The target was a chemotaxis protein from Halobacteroidaceae, possibly a single domain of it: MKILLDNQELNIDKVNSLTEILEEIREDINDKIISEIYINGNIVTEEELINFDLNEVKSIEFLTKKSIRLVEETLTEANNYLPKLKKGFIDIANLFRDQEIIDANEKLQLCLDGVKWYTGVLMKILSLVYGENQEISEIKKLEEFNTLINKSLDAMEEDDWNLVANILEDDISIYIDEFIKLNNNLLEHIK

The starting design was an 84-residue minibinder: MKESLKDFRKEIEEELDDEDVDIDDYKFEGGDVDPEDIILAFELLKKYNERNMEFFRNFNSDDDPLDVLDDLLRFFRYPRRYFR

In silico complex, binder last:
Amino acid sequence: MKILLDNQELNIDKVNSLTEILEEIREDINDKIISEIYINGNIVTEEELINFDLNEVKSIEFLTKKSIRLVEETLTEANNYLPKLKKGFIDIANLFRDQEIIDANEKLQLCLDGVKWYTGVLMKILSLVYGENQEISEIKKLEEFNTLINKSLDAMEEDDWNLVANILEDDISIYIDEFIKLNNNLLEHIK
Amino acid sequence: MKESLKDFRKEIEEELDDEDVDIDDYKFEGGDVDPEDIILAFELLKKYNERNMEFFRNFNSDDDPLDVLDDLLRFFRYPRRYFR
Repeated sequence: MKILLDNQELNIDKVNSLTEILEEIREDINDKIISEIYINGNIVTEEELINFDLNEVKSIEFLTKKSIRLVEETLTEANNYLPKLKKGFIDIANLFRDQEIIDANEKLQLCLDGVKWYTGVLMKILSLVYGENQEISEIKKLEEFNTLINKSLDAMEEDDWNLVANILEDDISIYIDEFIKLNNNLLEHIK
Repeated sequence: MKESLKDFRKEIEEELDDEDVDIDDYKFEGGDVDPEDIILAFELLKKYNERNMEFFRNFNSDDDPLDVLDDLLRFFRYPRRYFR
């Protein structure tokens, strides 16, 4: 069995399981995380690795990434994405005003998925950066965003889709600018 | 098509680890995304944000940062559908 860590072949003592190999790799990589795993040249998840038949393994490759590098790359990707998300909400508002309800709803679900992605990323990074339970302004900004979600839901319950369009463009898309500012501040803090 | 919405719901339910939200209660019958689907998506996103804020408020130095890093890596590996 051939084992590679960041393109360097490792000599690991005989082990009885893939879980033991994974644990040994984790002990060796300190401030890094395992970013990719390949078994016999095929990418796998960590769960797929520990459930793979040890007798069928010819090679395992681990690629790693520094923990801070992952955070930095994710925040950088968010910087590229958030302006597109803002434009998406504006485009959806115009679709609702043009009575293009089907197209508007199709794009809106995609924009909501984008918000879900960013708010999840944000909360995970804040947990890593601050490390302890603290009252921070970033939480208040997410609370404020949820009030805009409630405002949208109230308008939808009244079947007032022109009001929904105004909320999307005038409240939600503008609030994406707050996420952009927050994201840039975080990126500056970790450099 | 509602395929993105099905993934959206499934991902939120998996991340929330919330027994009160059951994906089987909502049948997707194909076709266009209608207002009820959007209302549900907004409600799910609100709950998602609330649970993430709760997670952060309870997070402390005794918790394992590797779990958080694994979650972040998952977000990084699975590209957003609208980004394209």

The site was largely helical. Binder helix 2 lay along a hydrophobic groove lined by target Leu112, Val115, Ile149, Leu153 and Met156, while helix 3 covered a neighbouring surface around target Leu70, Trp117 and Val121. All structures and binding outcomes here came from computation, not experiment.

## Variant 1: F42Q/F59T/D70W

Against the starting design, F42Q/F59T/D70W was predicted to bind far worse. In the binder, Phe42 had occupied the groove, Phe59 had rested on target Ser127 and Gly131, and Asp70 had faced the like-charged target Glu46. The variant could not be placed reliably, so no single mutation could be blamed.

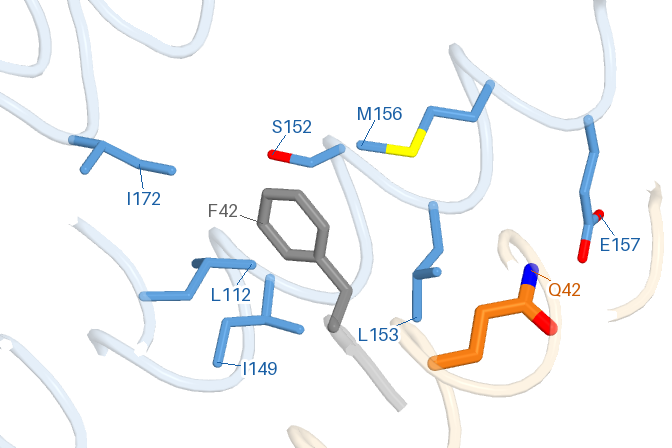
F42Q overlaid on the earlier pose near target Leu112, Ile149 and Leu153, with the old side chain gray, the new one orange and target residues blue. Dashes in these pictures mark polar contacts in a single prediction; the text follows the consensus of the predictions, so the two can differ.

## Variant 2: F42A

With F42A, the binder was expected to bind more readily, and it became the incumbent. Phe42 had spanned the groove from target Leu108 to Met156, whereas alanine touched only Leu153. Helix 1 also changed partners, bringing binder Lys6 to target Glu157 and binder Arg9 to target Asn150 and Leu153. Removing the ring may have allowed a better overall fit.

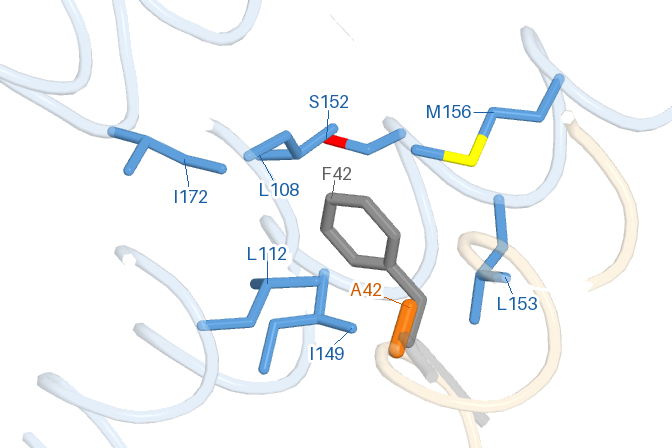
F42A among target Leu108, Leu112, Leu153 and Met156.

## Variant 3: F75L

F75L helped predicted binding and was carried forward. On helix 3, leucine kept the backbone hydrogen bond to target Trp117 and the packing against Trp117, Gly120 and Val121, giving up Lys124. Nearby, binder Leu72 gained target Thr74. A smaller hydrophobic side chain probably sat more comfortably here.

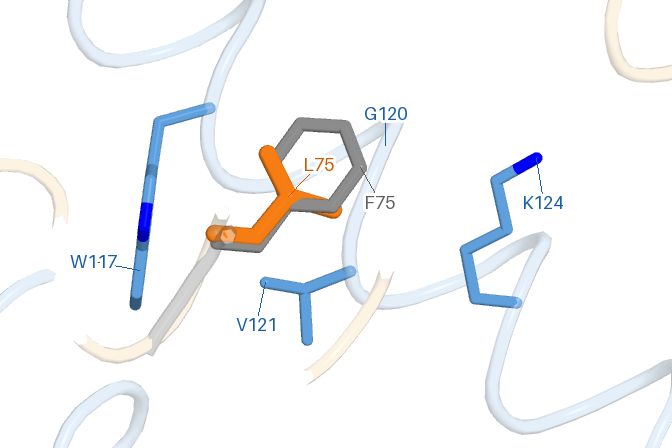
F75L beside target Trp117, Gly120, Val121 and Lys124.

## Variant 4: L45W

Scored against the incumbent, L45W had far worse computed binding. Binder Leu45 had fitted against target Val115, Lys116 and Ile149. Tryptophan added target Thr119 and Phe145, but other helix 2 residues lost contacts with target Asn146, Leu153 and Met156. The bulky indole may have unseated the helix.

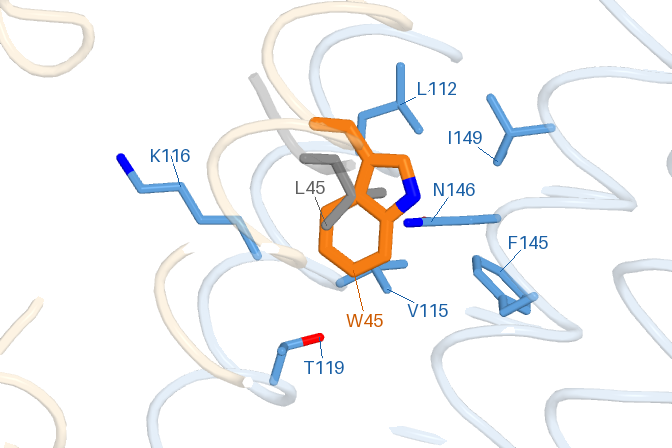
L45W among target Val115, Lys116, Thr119, Phe145 and Ile149.

## Variant 5: L45D/D71S/R77W

Carrying L45D/D71S/R77W, the binder was predicted to bind far less readily, and no dependable complex emerged. The mutations put a charge at a hydrophobic position, removed a salt bridge to target Lys124, and replaced an arginine that bonded to the backbone of target Ser35. Any of these could have contributed.

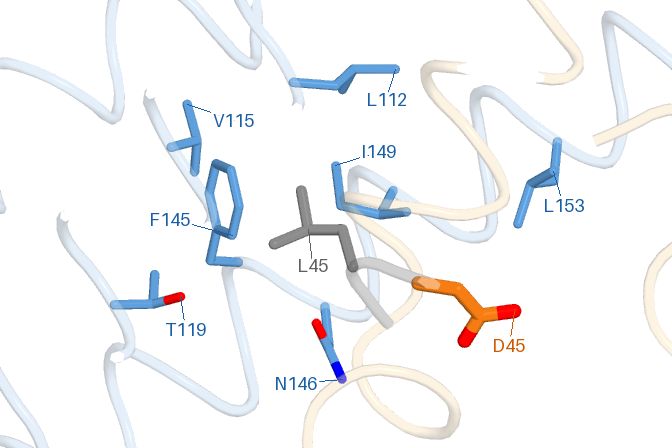
L45D overlaid on the earlier pose near target Leu112, Val115 and Ile149.

## Variant 6: D37Q

D37Q was neutral for modelled binding and was not kept. Both aspartate and glutamine merely grazed target Gln109, suggesting that charge mattered little at this edge of helix 2.

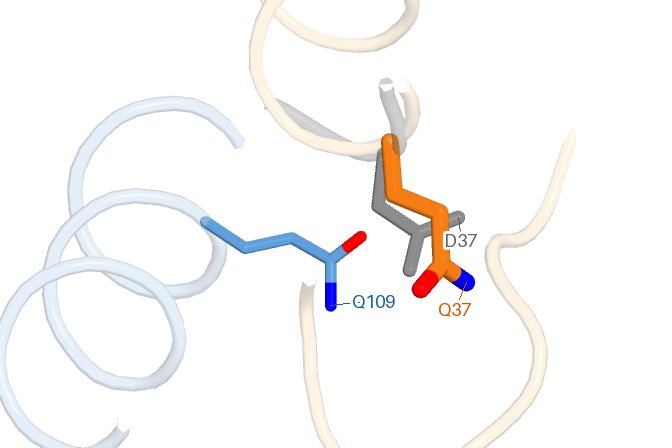
D37Q beside target Gln109.

## Variant 7: L5F/A41E/L75W

The predicted binding of L5F/A41E/L75W was judged far worse than the incumbent's. Binder Phe5 lost most of leucine's contact with target Glu157 and Asp159. Binder Glu41 still touched target Leu112 but brought a negative charge near Asp113. Binder Trp75 retained packing only with target Trp117 and lost its backbone hydrogen bond. Repulsion and excess bulk were plausible causes that could not be separated.

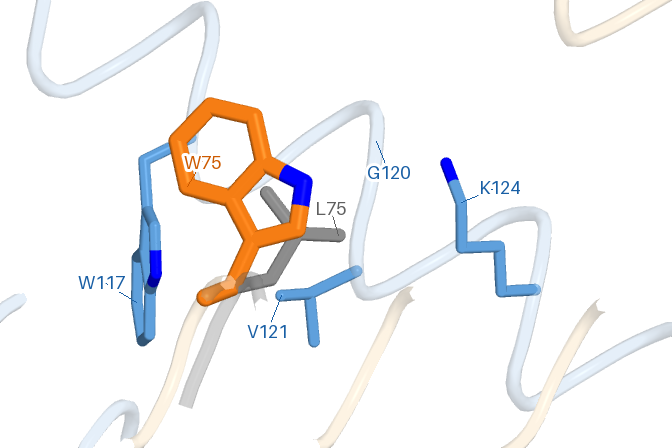
L75W beside target Trp117, Gly120 and Val121.

## Variant 8: L75Y

With L75Y, the binder was expected to bind less readily. Tyrosine kept leucine's contacts with target Trp117, Gly120 and Val121, so these did not explain the decline, although binder Lys6 and Arg9 lost contacts farther away. Leucine had now outperformed both phenylalanine and tyrosine here.

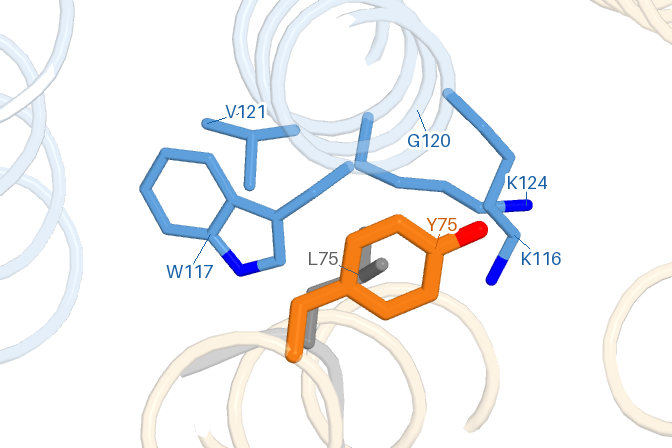
L75Y near target Trp117, Gly120, Val121 and Lys124.

## Variant 9: I39A

I39A greatly hindered predicted binding. On helix 2, Ile39 had pressed against target Leu153 and Met156. Alanine only brushed target Glu157, and the binder shifted position, suggesting that isoleucine had anchored this end of the helix.

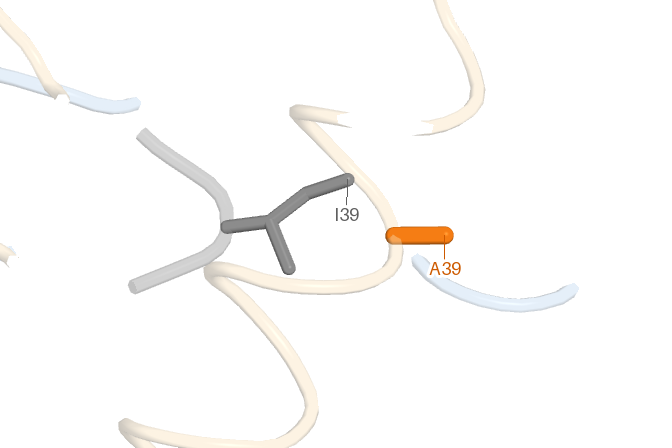
I39A, with the old binder superimposed on the new pose and no target residue close enough to draw.

## Variant 10: L5A/R9N/R80K

Compared with the incumbent, L5A/R9N/R80K was computed to bind worse. Binder Lys80 preserved arginine's packing and its salt bridge to target Glu77. On helix 1, however, neither Ala5 nor Asn9 held a lasting contact. Losing Arg9's salt bridges to target Asp154 and Glu157 was a likely, though unisolated, cause.

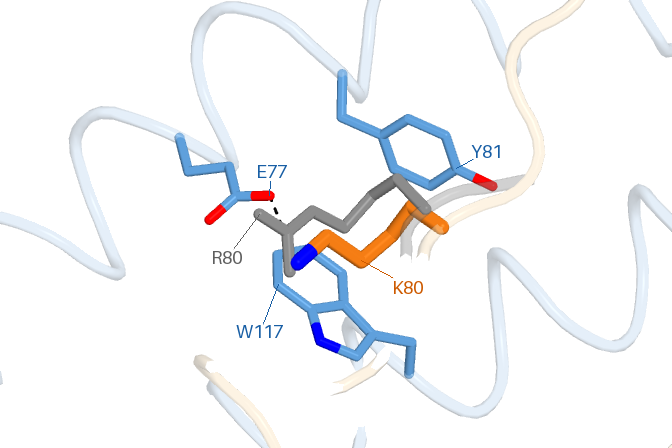
R80K beside target Glu77, Tyr81 and Trp117.

## Variant 11: I38V/F56L/P79F

With I38V/F56L/P79F, the binder was predicted to bind more readily, and all three mutations were carried forward. On helix 2, Val38 kept target Asn105, Leu108 and Met156 but released Gln109 and Trp161. Binder Leu56 retained all of phenylalanine's partners, including target Met123, Leu126 and Ile139. On helix 3, Phe79 reached target Glu77, Tyr81 and Trp117, where proline had made no stable contact. This aromatic packing may have driven the gain, but it was not tested alone.

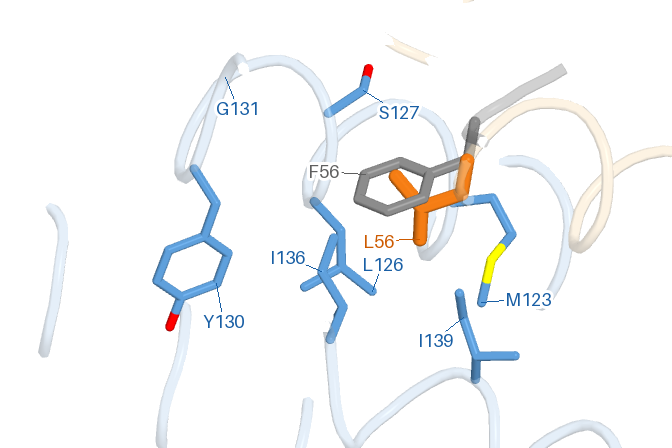
F56L among target Met123, Leu126, Ile136 and Ile139.

## Variant 12: V33H/L69H/F79L

V33H/L69H/F79L hindered modelled binding. In a binder loop, His33 gained a hydrogen bond to target Gln109. On helix 3, His69 only skimmed target Ser67 and Leu128, where leucine had packed, and binder Leu79 fell short of target Tyr81. The lost packing may have outweighed the new bond.

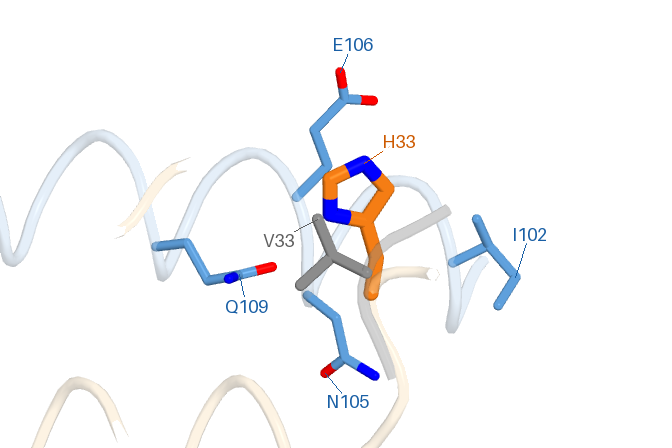
V33H near target Asn105, Glu106 and Gln109.

## Variant 13: D34S

The computed binding of D34S was judged equivalent, and the incumbent stayed. Either residue in this binder loop made only glancing contact with target Asn105. Helix 1 exchanged some contacts for others without evident benefit.

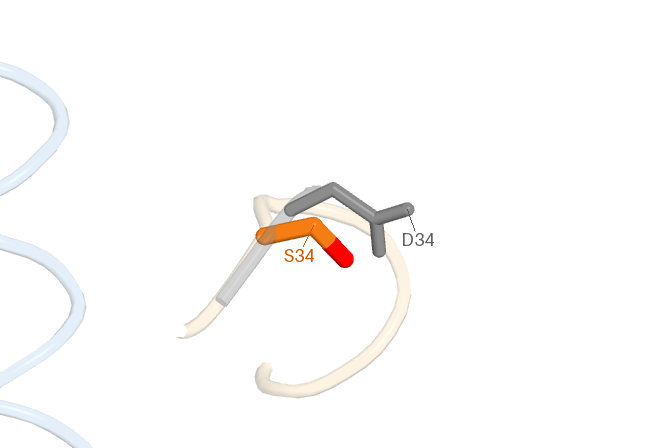
D34S, with the old binder superimposed on the new pose and no target residue within drawing range.

## Variant 14: L45F/D71Q/F83M

Bearing L45F/D71Q/F83M, the binder was expected to bind far less readily. It moved on the target, and its Phe45 took the part of the groove once occupied by its Phe42. Binder Gln71 lost the salt bridge to target Lys124, and binder Met83 left the patch around target Tyr81 and Trp117. Each mutation's share remained unknown.

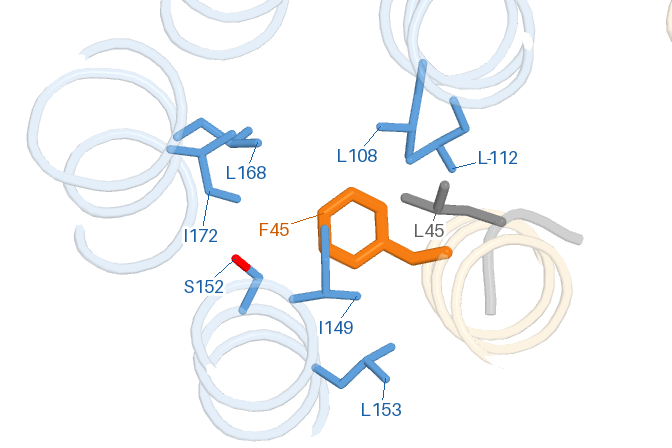
L45F near target Leu108, Leu112, Ile149 and Leu153, with the old binder superimposed on the new pose.

## Variant 15: Y48F

Y48F severely hindered predicted binding, despite removing only a hydroxyl. On helix 2, Tyr48 had lain against target Lys116 and Gly120. Phenylalanine kept Lys116 but otherwise met target Leu112, Val115, Phe145 and Ile149, overlapping the site used by binder Leu45. The hydroxyl may have favored the incumbent's arrangement by keeping the ring out of that hydrophobic pocket.

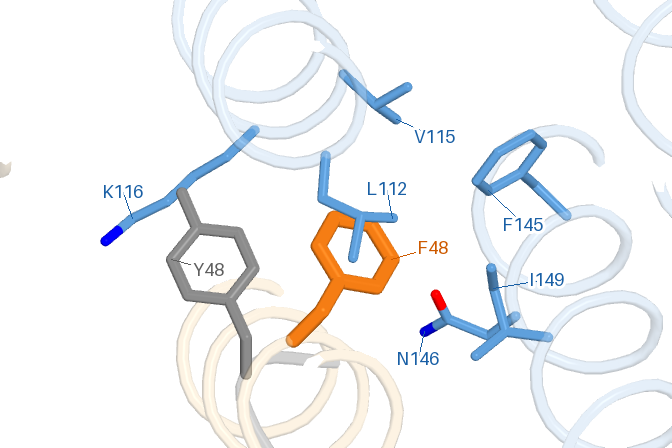
Y48F near target Val115, Lys116, Phe145 and Ile149, with the old binder superimposed on the new pose.

## Variant 16: L45F/L56I/R81A

Set against the incumbent, L45F/L56I/R81A had far worse predicted binding. Binder Phe45 retained only target Ile149, and binder Ile56 only target Met123 and Ile139. On helix 3, Ala81 could not replace arginine's salt bridge to target Glu48. The result fitted a preference for leucine at position 45 without isolating it.

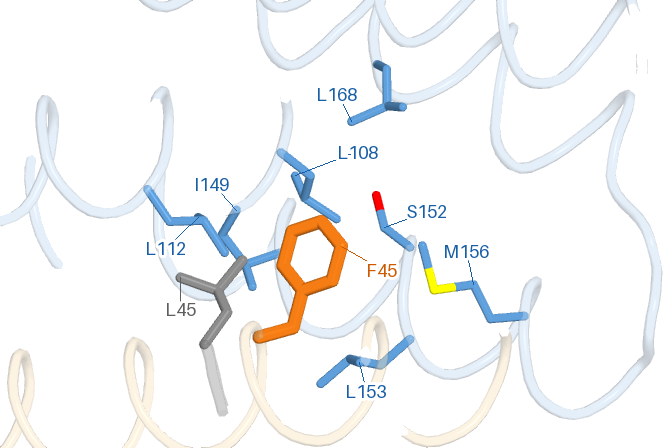
L45F beside target Leu112, Ile149, Leu153 and Met156, with the old binder superimposed on the new pose.

## Variant 17: R81K

With R81K, the binder was expected to bind much as before, and the mutation was not kept. Lysine lost the salt bridge to target Glu48 and found no steady replacement, suggesting that this bridge contributed little.

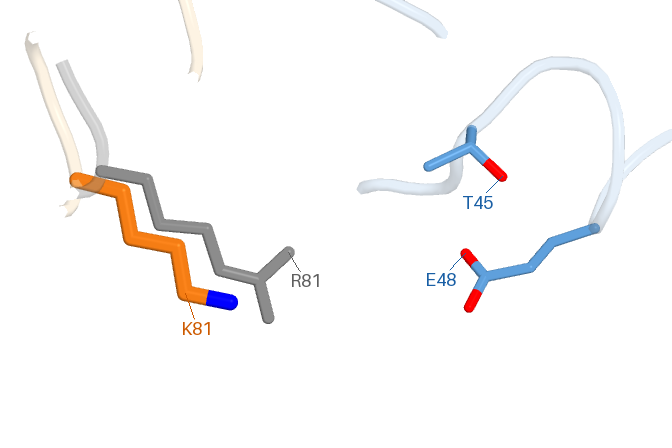
R81K near target Thr45 and Glu48.

## The final design

The best design combined I38V/F42A/F56L/F75L/P79F. Its interface was modelled with confidence, and it was predicted to bind far better than the start.

Its sequence was: MKESLKDFRKEIEEELDDEDVDIDDYKFEGGDVDPEDVILAAELLKKYNERNMEFLRNFNSDDDPLDVLDDLLRLFRYFRRYFR

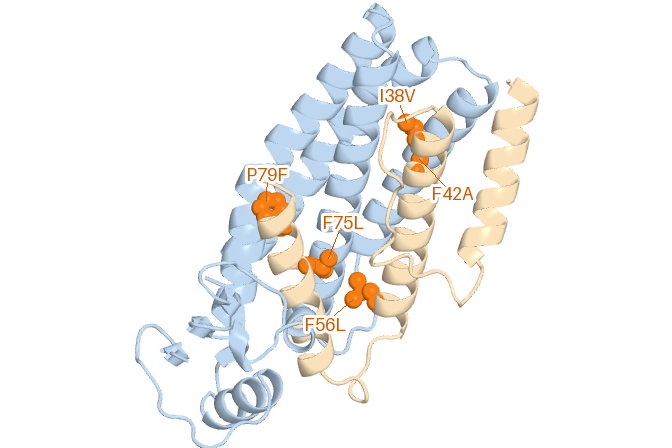
The final complex, with the target pale blue, the binder pale orange and side chains that differ from the start as orange spheres.

The predictions favored hydrophobic side chains sized to fit. On binder helix 2, this meant isoleucine at 39 against target Leu153 and Met156, a small alanine at 42, leucine at 45 against target Val115 and Ile149, and tyrosine, with its hydroxyl, at 48. On helix 3, it meant leucine at 75 against target Trp117, Gly120 and Val121.

Combined mutations gave less certain support to an aromatic ring at binder position 79, leucines at 56 and 69, and two charge pairs: binder Arg9 with target Asp154 and Glu157, and binder Asp71 with target Lys124. Binder positions 34, 37 and 81 tolerated the single mutations tried. The predictions argued against aromatic bulk at 42, 45 or 75, against trimming 39 or 48 and, more tentatively, against acidic side chains at 41 or 45.